Biochemist: Our target is the DUF559 domain-containing protein from Alphaproteobacteria, and the starting binder is an 86-residue minibinder. Every structure and every outcome we discuss is computed by models; none has been tested at the bench.

Target: MPRSPDTSRARRLRQTANAPEAAAWQALRTLRTHGFPVRRQHPIAGYVVDFAIPKAWLVIEIDGGIHDSPEARSADARRQSEIEQRGWHFLRVDTQTALSADHLLAIVTEHLGL

Starting binder: MSDEELFEKHLREMRRFKRTRPGRRLHRKLRRKVKAGEMTPSDGAMLMWRVANASKMSEEEAEQLMEFFGRERERMLRAIERILLE

Co-folded model of the target and the binder:
């Protein structure tokens, strides 16, 4: 088995896997002009969250909808609980919503009073 | 500003917001969702808190209050919930 990775192929796979996150970032970053800086890949409690709006105590995460093991689901629930214990509110959006700037911003702005 | 003073300021802001037309509309919506079991009282209260206050806080103040919330969670949440439920 060749160990000479096709860097181009690996990059394409990562880009495809991150398409909803990249689209969500493009939409969410516009909130900065409304006074809400958005942090991408933000550390909280030893975890990394997709997006955070610190002024609103809001975490936004894209739910990929993948079938996970019971262990993975339990770990995710503990992670969310630990972040929420710090005062953060979790807003999970599916990939279809993440890919739609208008739909994503409508959901998030309801939490910001915009 | 002390933690307590900052918290009291923003409780007053939430009460003021509740008296505005957008605040009354949101208050009715959230109370309806809570009564219907679609939302917990805590989630409704915190949503109204965010809408009333987030644009009025610096990131520094928001961080200060989050740290205070970590120490005084039950007391602060009860106070915020009272405003939603009144």
């Amino acid at each position: 088995m060749p160990r000479s990775p096709d860097t181009s192929r690996a990059r394409r796979l990562r880009q495809t896997a991150n398409a909803p996150e990249a689209a969500a970032w493009q939409a969410l970053r516009t909130l900065r002009t409304h006074g809400f800086p958005v942090r991408r890949q933000h550390p909280i409690a030893g975890y990394v969250v997709d997006f955070a709006i610190p002024k609103a105590w809001l975490v936004i995460e894209i739910d990929g909808g993948i079938h996970d093991s019971p262990e993975a689901r339990s770990a995710d629930a503990r992670r969310q609980s630990e972040i929420e214990q710090r005062g953060w509110h979790f807003l999970r959006v599916d990939t279809q919503t993440a890919l739609s700037a208008d739909h994503l911003l409508a959901i998030v702005t309801e939490h910001l009073g915009l | 500003m002390s933690d307590e003073e900052l918290f009291e300021k923003h409780l007053r802001e939430m009460r003021r917001f509740k008296r505005t037309r957008p605040g009354r509309r949101l208050h009715r919506k959230l109370r309806r969702k809570v009564k219907a079991g679609e939302m917990t009282p805590s989630d409704g209260a915190m949503l109204m808190w965010r809408v009333a206050n987030a644009s009025k806080m610096s990131e520094e103040e928001a961080e200060q209050l989050m740290e205070f919330f970590g120490r005084e969670r039950e007391r602060m949440l009860r106070a915020i919930e009272r405003i939603l439920l009144e």

The first variant combines three mutations, D43E, V51L and F69H. In the parent, the binder's Asp43 and Val51 sit on helix 3 and Phe69 on helix 4. Asp43 makes only marginal contact with the target's His89, Val51 rests against the target's Gly113, and Phe69 covers the target's Trp57 and Gly87. What happens when all three change?

Structural biologist: Predicted binding is strongly reduced, so the starting design remains the parent. Glu43 has no lasting contact, and Leu51 shifts to the target's Leu112. His69 stays on Trp57 and Gly87 and adds a side-chain hydrogen bond to the backbone of the target's Arg86. That extra bond evidently doesn't rescue the variant. Histidine is smaller and more polar than phenylalanine, which may hurt on this surface, but with three mutations made together the blame can't be assigned.

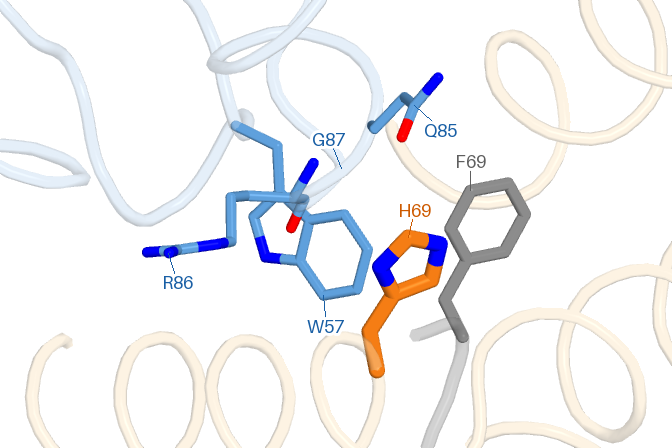
F69H in close-up, with the old side chain in gray, the new one in orange and the target's Trp57, Gln85, Arg86 and Gly87 in blue. Each close-up shows one of several predicted models, with close polar atoms joined by dashes; only those that persist from model to model count as bonds in the text.

Biochemist: Consider L65F, then. Leu65 is on the binder's helix 4 and packs against the target's Trp57. Would an aromatic ring do the same job?

Structural biologist: The mutation is predicted to be very damaging, and the parent stands. Phe65 does still pack on Trp57, and the binder's Trp49 joins it there. Meanwhile Phe69 comes off Trp57, and Arg73 loses its hydrogen bond to the backbone of the target's Gln85. A likely reason is that the larger ring takes up room its neighbors need.

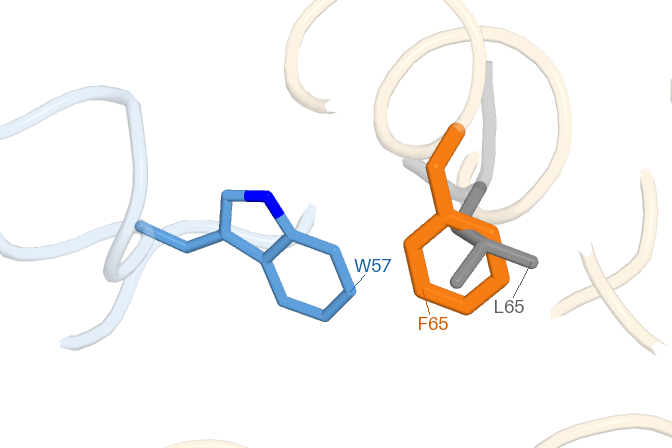
L65F in close-up beside the target's Trp57.

Biochemist: S58E is in the loop before helix 4. The binder's Ser58 only grazes the target's Lys55. What does a longer, negatively charged side chain do there?

Structural biologist: Here predicted binding is improved, and the S58E variant becomes the new parent. Glu58 itself touches Lys55 no more than serine did. Around it, the binder's Trp49 now packs on the target's Trp57, Val51 on His111 and Ala54 on Leu112. In exchange, Met57 gives up a backbone hydrogen bond to Lys55, and Glu59 and Ala62 no longer pack on that lysine. A negative charge near a positive one may help, though no salt bridge appears in the model, so the explanation is tentative.

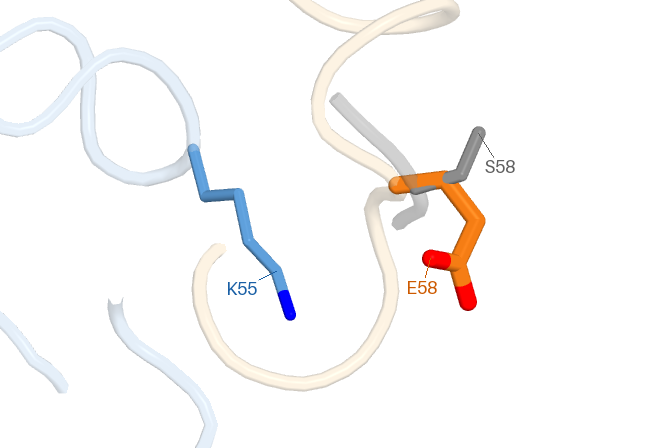
S58E in close-up beside the target's Lys55.

Biochemist: Now a charge reversal, R73E. Arg73, on helix 4 of the binder, uses its side chain to hydrogen-bond to the backbone of the target's Glu84 and Gln85.

Structural biologist: That mutation is predicted to be highly damaging, and the S58E design is kept. Glu73 has no steady contact with the target at all, and contacts from Val51 to His111 and from Ala54 to Leu112 vanish too. The simplest inference is that the hydrogen bonds are lost while a negative charge is placed near the target's own Glu84.

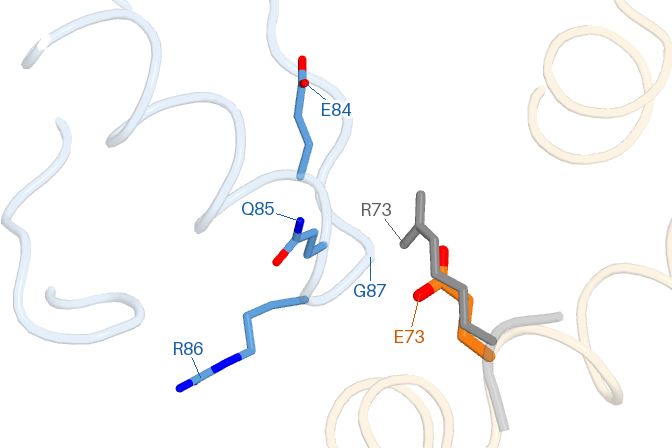
R73E in close-up, with the target's Glu84, Gln85, Arg86 and Gly87.

Biochemist: What about W49F on helix 3? In the current parent, the binder's Trp49 packs against the target's Trp57, so this swaps a large aromatic side chain for a smaller one.

Structural biologist: Predicted binding is reduced, and the parent keeps its tryptophan. Phe49 makes only slight contact with Trp57. Some contacts do appear elsewhere: Ala62 packs on Lys55 and forms a backbone hydrogen bond to Trp57, and Met66 reaches Arg86. Others go, with Ala54 leaving Ala56 and Met57 leaving Trp57. In this background the smaller ring probably covers too little of the target's tryptophan.

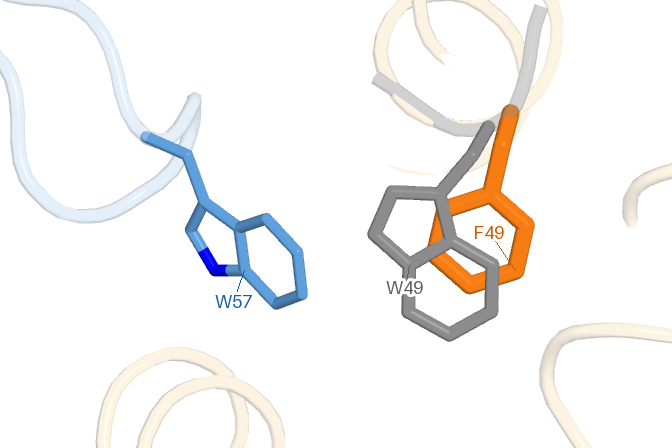
W49F in close-up beside the target's Trp57.

Biochemist: And at the same position, W49M? It replaces the same Trp57 contact with a flexible, nonaromatic side chain.

Structural biologist: The loss is larger this time: predicted binding is strongly reduced, and the parent is unchanged. Met49, like Phe49, makes little contact with Trp57. Phe69 also leaves that tryptophan, and Arg73 loses its hydrogen bond to the backbone of Glu84, despite a few gains around Lys55 and Arg86. Set beside W49F, this suggests that an aromatic side chain is preferred opposite the target's Trp57.

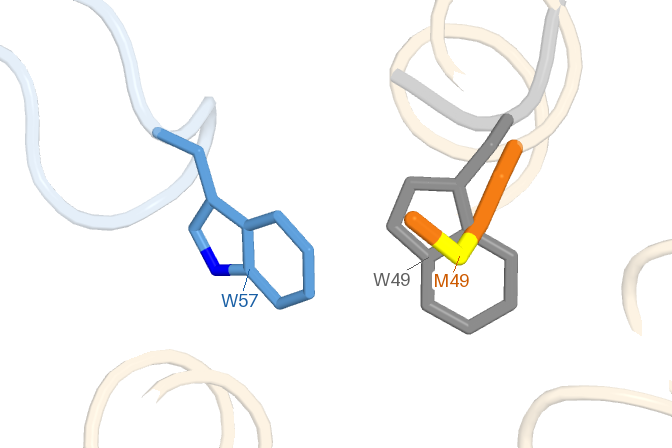
W49M in close-up beside the target's Trp57.

Biochemist: M57L is a quieter change between two hydrophobic residues. Met57 lies in the loop before helix 4 and packs on the target's Trp57, which happens to share its number.

Structural biologist: It is predicted to be damaging, though not severely, so methionine stays. Leu57 no longer packs on Trp57 and instead makes a backbone hydrogen bond to the target's Lys55. Val51 loses His111 and Ala54 loses Leu112, while Arg50 gains contact with the target's Leu58. Leucine is shorter than methionine, which may be why it fails to cover the tryptophan.

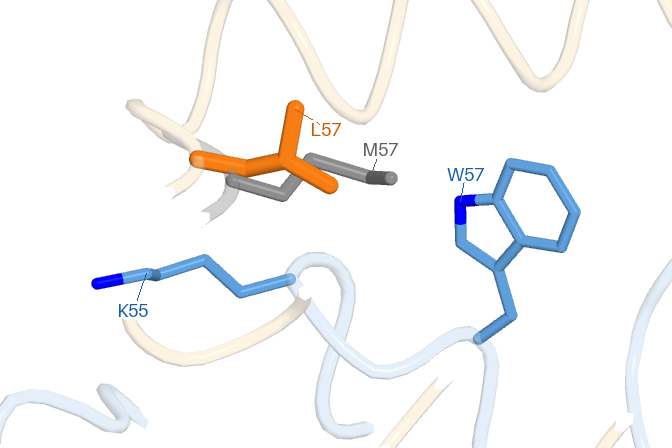
M57L in close-up, with the target's Lys55 and Trp57.

Biochemist: Ala62, on helix 4, has only light contact with the target's Pro54, Lys55 and Trp57. A62S would add a hydroxyl there. Does the target make use of it?

Structural biologist: It does, yet predicted binding is reduced and alanine is retained. Ser62 forms side-chain hydrogen bonds to the backbone of Pro54 and to Trp57. At the same time the binder's Trp49 and Met57 both stop packing on Trp57, and Ala54 loses Leu112. The new polar contacts probably don't repay that lost hydrophobic packing.

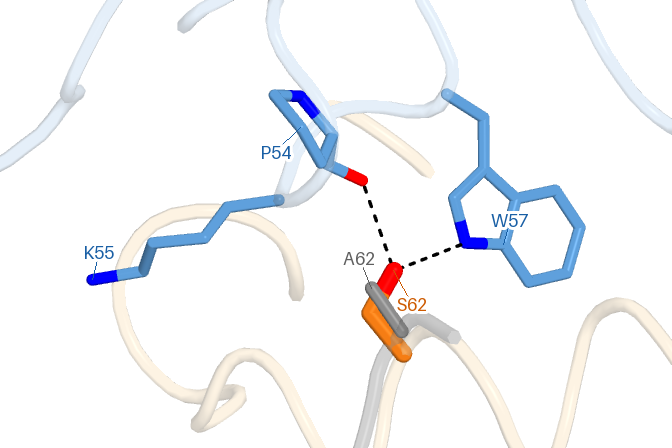
A62S in close-up, with the target's Pro54, Lys55 and Trp57.

Biochemist: This variant makes three mutations on helix 3: L47E, W49F and V51I. In the parent, Leu47 barely meets the target's His111, Trp49 packs on Trp57, and Val51 packs on His111.

Structural biologist: The combination is predicted to be advantageous and becomes the new parent. Glu47 has no steady contact. Phe49 does pack on Trp57 this time, and Ile51 holds His111. Arg50 gains a side-chain hydrogen bond to the backbone of Gly87, and Phe69 gains Arg86; Met57 leaves Trp57, and Arg73 loses its bond to the backbone of Glu84. Since W49F alone reduced predicted binding from this same parent, L47E, V51I or the pair must more than compensate. The trial can't say which.

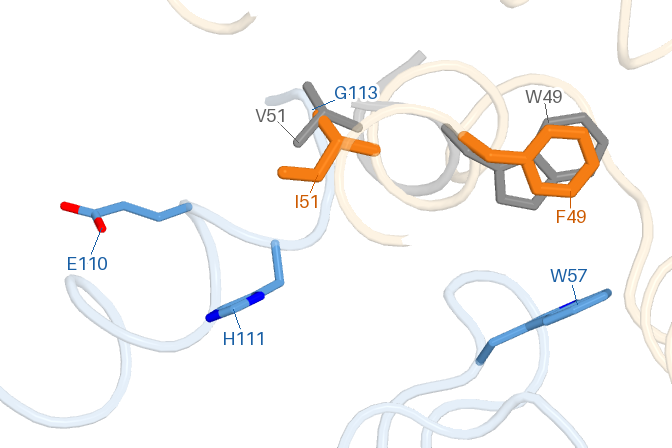
V51I and W49F in close-up, with the target's Trp57, Glu110, His111 and Gly113.

Biochemist: Back to position 69, now with F69Y. The binder's Phe69 currently packs on the target's Trp57, Arg86 and Gly87. Does a hydroxyl on the ring matter?

Structural biologist: Hardly: predicted binding is essentially unchanged, and the parent keeps phenylalanine. Tyr69 packs on the same three target residues. Ala62 gains a backbone hydrogen bond to Trp57 and Met66 a contact with Gly87, without visible benefit. The tolerance makes sense if the aromatic ring does most of the work.

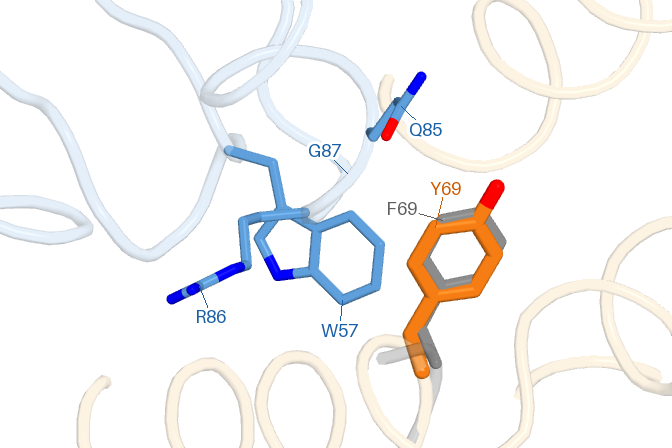
F69Y in close-up, with the target's Trp57, Gln85, Arg86 and Gly87.

Biochemist: E59D shortens an acidic side chain. Glu59, near the start of helix 4, forms a salt bridge with the target's Arg39 and packs on Pro54.

Structural biologist: This one is tolerated as well, with no real change in the prediction, and glutamate remains. Asp59 keeps both the salt bridge to Arg39 and the packing on Pro54. Met57 returns to Trp57, and Ala62 packs on Pro54. The negative charge appears to matter more than the length of the side chain.

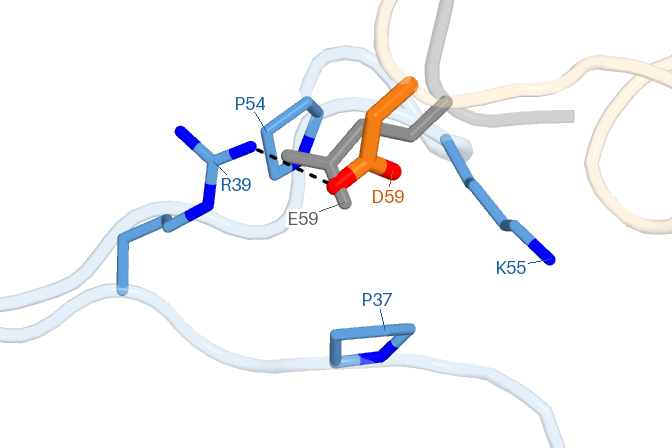
E59D in close-up, with the target's Pro37, Arg39, Pro54 and Lys55.

Biochemist: M66R puts a charge where the binder has a hydrophobic residue. Met66, on helix 4, packs on the target's Trp57 and Trp88.

Structural biologist: Predicted binding is improved, and this variant becomes the parent. Arg66 still packs on both tryptophans, adds Pro54, and hydrogen-bonds through its side chain to the backbone of Pro54. Nearby, Met57 packs on Trp57 again, while Phe69 trades Trp57 for Gln85. Arginine is long enough to lie against aromatic residues and also make a polar contact, which probably explains the gain.

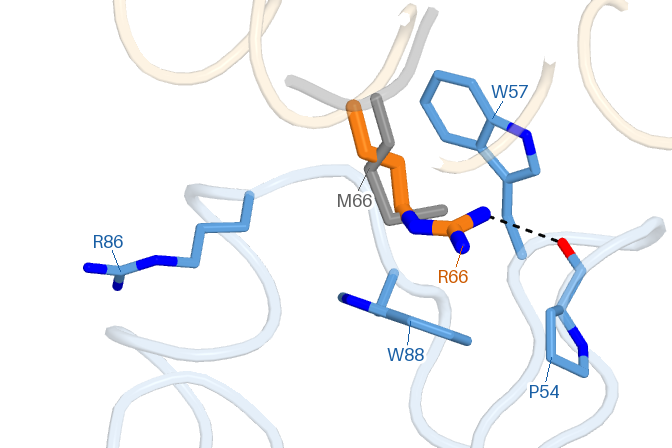
M66R in close-up, with the target's Pro54, Trp57, Arg86 and Trp88.

Biochemist: Another triple: M46I, F69Y and R73Y. Met46, on helix 3, packs on the target's Trp57. On helix 4, Phe69 covers Gln85, Arg86 and Gly87, and Arg73 packs on Gln85 and hydrogen-bonds to its backbone.

Structural biologist: Together they are predicted to be very damaging, and the M66R design stays the parent. The model can't place this variant reliably on the target, so there are no new contacts to interpret. F69Y was tolerated alone in an earlier parent, which directs suspicion toward M46I and R73Y. Losing Arg73's hydrogen bond is one plausible cause, but nothing here separates the mutations.

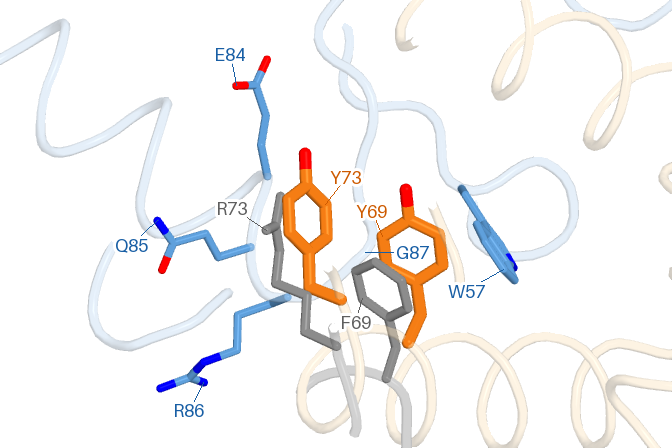
F69Y and R73Y in close-up, with the target's Trp57, Glu84, Gln85, Arg86 and Gly87.

Biochemist: And R50M, I51M and A62Q together? Arg50 packs on the target's Trp57 and His89 and hydrogen-bonds to the backbone of Gly87. Its helix 3 neighbor Ile51 packs on His111, and Ala62 on helix 4 lightly touches Pro54, Lys55 and Trp57.

Structural biologist: Predicted binding drops sharply, and none of the three is adopted. Again the binder has no dependable position on the target, so the contacts explain nothing directly. Methionine can't replace arginine's charge or hydrogen bonding, which may contribute, but the shares of the three mutations remain unknown.

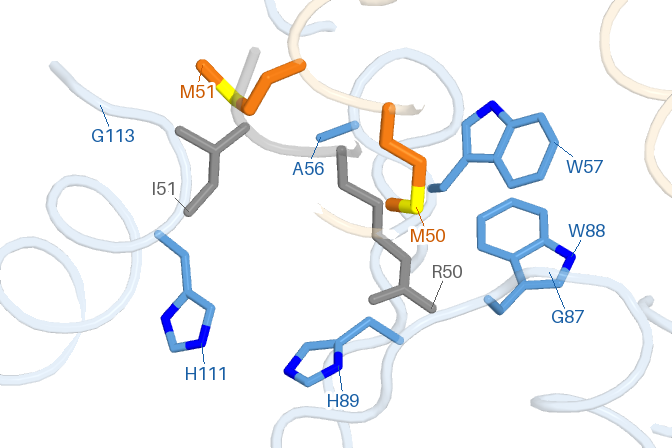
R50M and I51M in close-up, with the target's Ala56, Trp57, Gly87, Trp88, His89, His111 and Gly113.

Biochemist: R50H tests that arginine by itself, with a side chain that can still hydrogen-bond. The parent contacts are the same: Trp57, His89 and the backbone of Gly87.

Structural biologist: Even alone, the mutation is predicted to be severely damaging, so Arg50 is kept. His50 packs on Trp57 and hydrogen-bonds to the backbone of Ala56, but gives up His89 and Gly87. Ala54 loses Ala56 and Leu112, and Met57 leaves Trp57. A new salt bridge between the binder's Lys29 and the target's Glu110 doesn't make up for this. Histidine is shorter than arginine, so it probably can't maintain the same set of contacts.

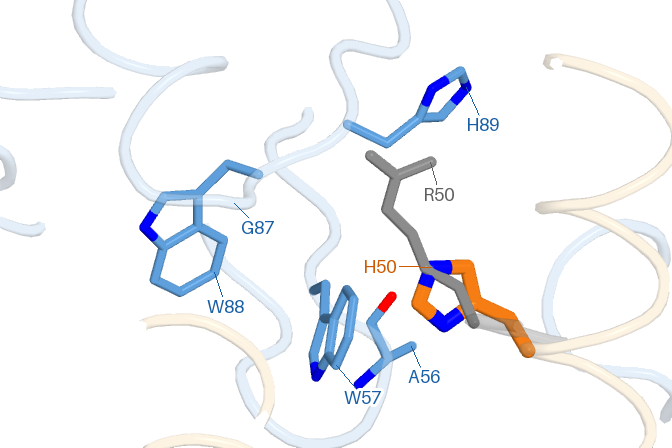
R50H in close-up, with the target's Ala56, Trp57, Gly87, Trp88 and His89.

Biochemist: A54E enlarges a small residue on helix 3. Ala54 packs on the target's Phe36, Ala56 and Leu112, and Lys55 is close by. Could a glutamate exploit that lysine?

Structural biologist: Not according to the model: predicted binding is strongly reduced, and alanine remains. Glu54 has only faint contact with Phe36, Lys55 and Leu112, and Ile51 loses His111. A large charged side chain seems ill suited to a site lined by nonpolar target residues.

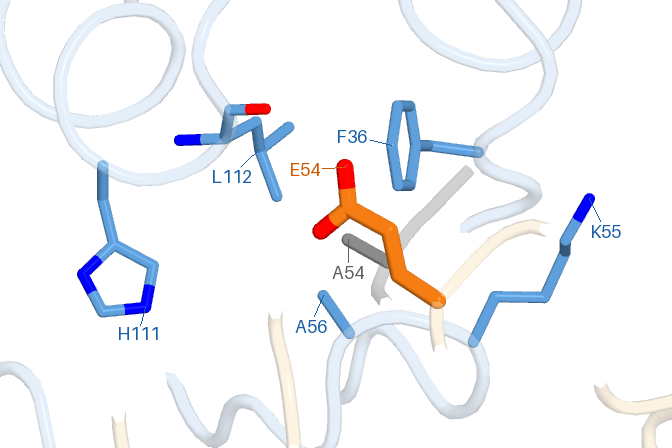
A54E in close-up, with the target's Phe36, Lys55, Ala56, His111 and Leu112.

Biochemist: I51A goes the other way and trims a side chain. Ile51 packs on the target's His111.

Structural biologist: Predicted binding is reduced, a clear loss but not among the largest, and isoleucine stays. Ala51 has no steady contact with the target, and Ala54 loses Leu112. The small side chain probably leaves His111 uncovered.

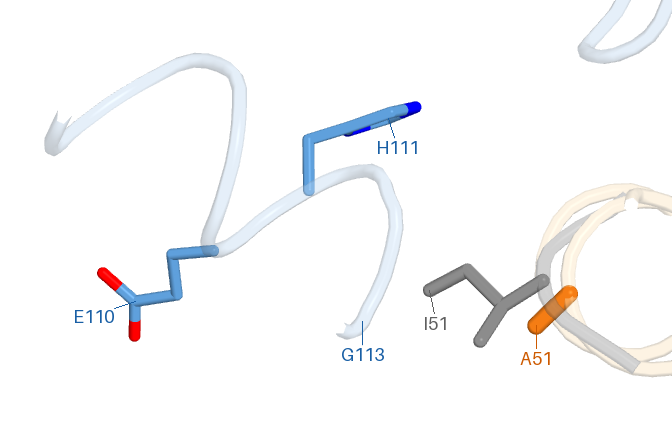
I51A in close-up, with the target's Glu110, His111 and Gly113.

Biochemist: What if Ala62 is made larger and hydrophobic, as in A62I? The alanine has only light contact with the target's Pro54, Lys55 and Trp57.

Structural biologist: Ile62 is predicted to be very damaging, so the parent is unchanged. It packs fully on all three of those residues, and Lys29 gains a salt bridge to Glu110. But Arg50 loses its hydrogen bond to the backbone of Gly87, and Ala54 loses Ala56 and Leu112. The added bulk may push helix 3's contacts out of place.

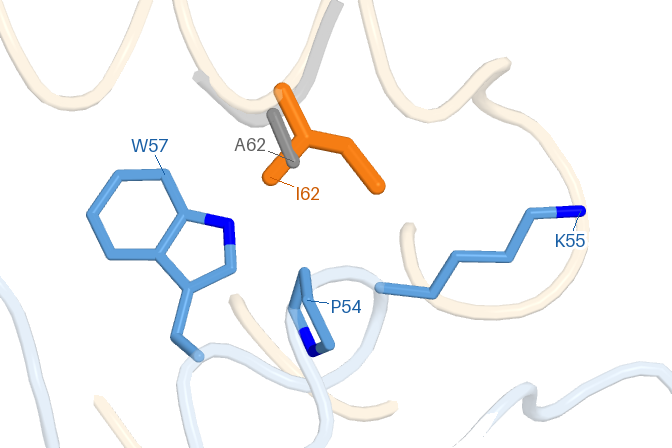
A62I in close-up, with the target's Pro54, Lys55 and Trp57.

Biochemist: And A62L, with the same starting contacts and a differently shaped hydrophobic side chain?

Structural biologist: The outcome is much the same: a strong predicted reduction, with alanine retained. Leu62 also packs on Pro54, Lys55 and Trp57, while Ile51 loses His111 and Ala54 loses Ala56 and Leu112. As with isoleucine, size is the likely problem.

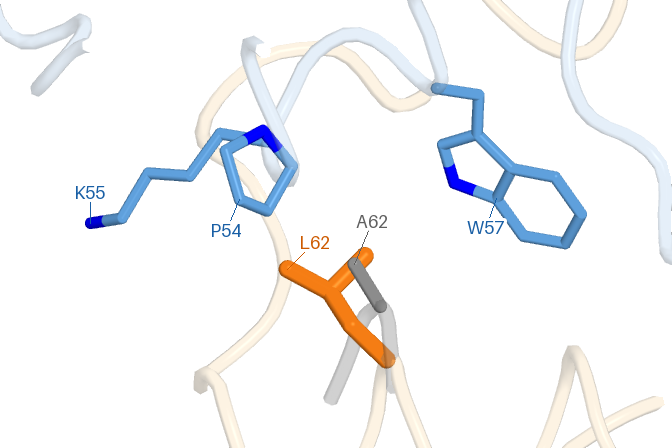
A62L in close-up, with the target's Pro54, Lys55 and Trp57.

Biochemist: Which design comes out on top, then?

Structural biologist: The M66R variant, which also carries S58E, L47E, W49F and V51I. Its predicted binding is far better than that of the starting design.

Final binder: MSDEELFEKHLREMRRFKRTRPGRRLHRKLRRKVKAGEMTPSDGAMEMFRIANASKMEEEEAEQLREFFGRERERMLRAIERILLE

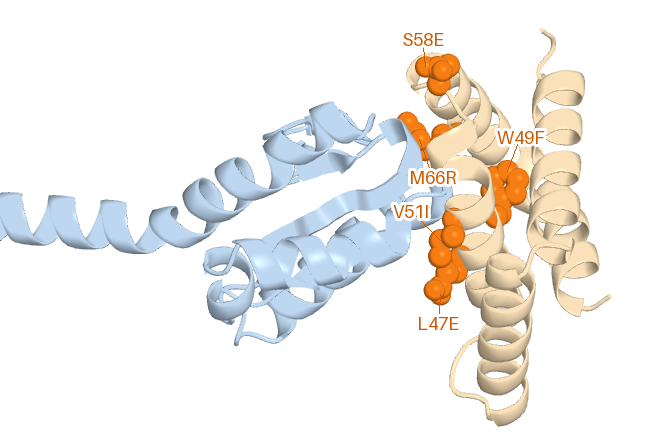
The whole final complex, with the target in pale blue, the binder in pale orange and the side chains that differ from the start as orange spheres.

Biochemist: So what does this target want from a binder?

Structural biologist: Above all, the predictions favor covering the target's Trp57. In the final model the binder's Met46, Phe49, Arg50, Met57, Leu65 and Arg66 all pack on it. Position 49 favors an aromatic residue: methionine did worst, and phenylalanine succeeded only alongside L47E and V51I. Met57 and Leu65 are best left alone, since leucine at 57 and phenylalanine at 65 both lowered the prediction.

Biochemist: And the polar positions?

Structural biologist: Keep arginine at 50, 66 and 73, where the side chains hydrogen-bond to the target's backbone at Gly87, Pro54 and Gln85. Position 59 needs an acid for the target's Arg39, and aspartate serves as well as glutamate. Glu58 is favored near Lys55, though the contacts don't fully show why.

Biochemist: Where does size matter most?

Structural biologist: At 54 and 62, where the predictions favor alanine. Glutamate at 54 was very damaging; at 62, serine cost something and isoleucine or leucine far more, even while gaining contacts of their own. Position 51 needs enough hydrophobic bulk to cover His111: isoleucine works, and alanine falls short. Position 69 accepts phenylalanine or tyrosine, while histidine is doubtful, having been tried only in a failed triple. The broader lesson is to judge a mutation by the whole interface, because a new local contact can cost several others.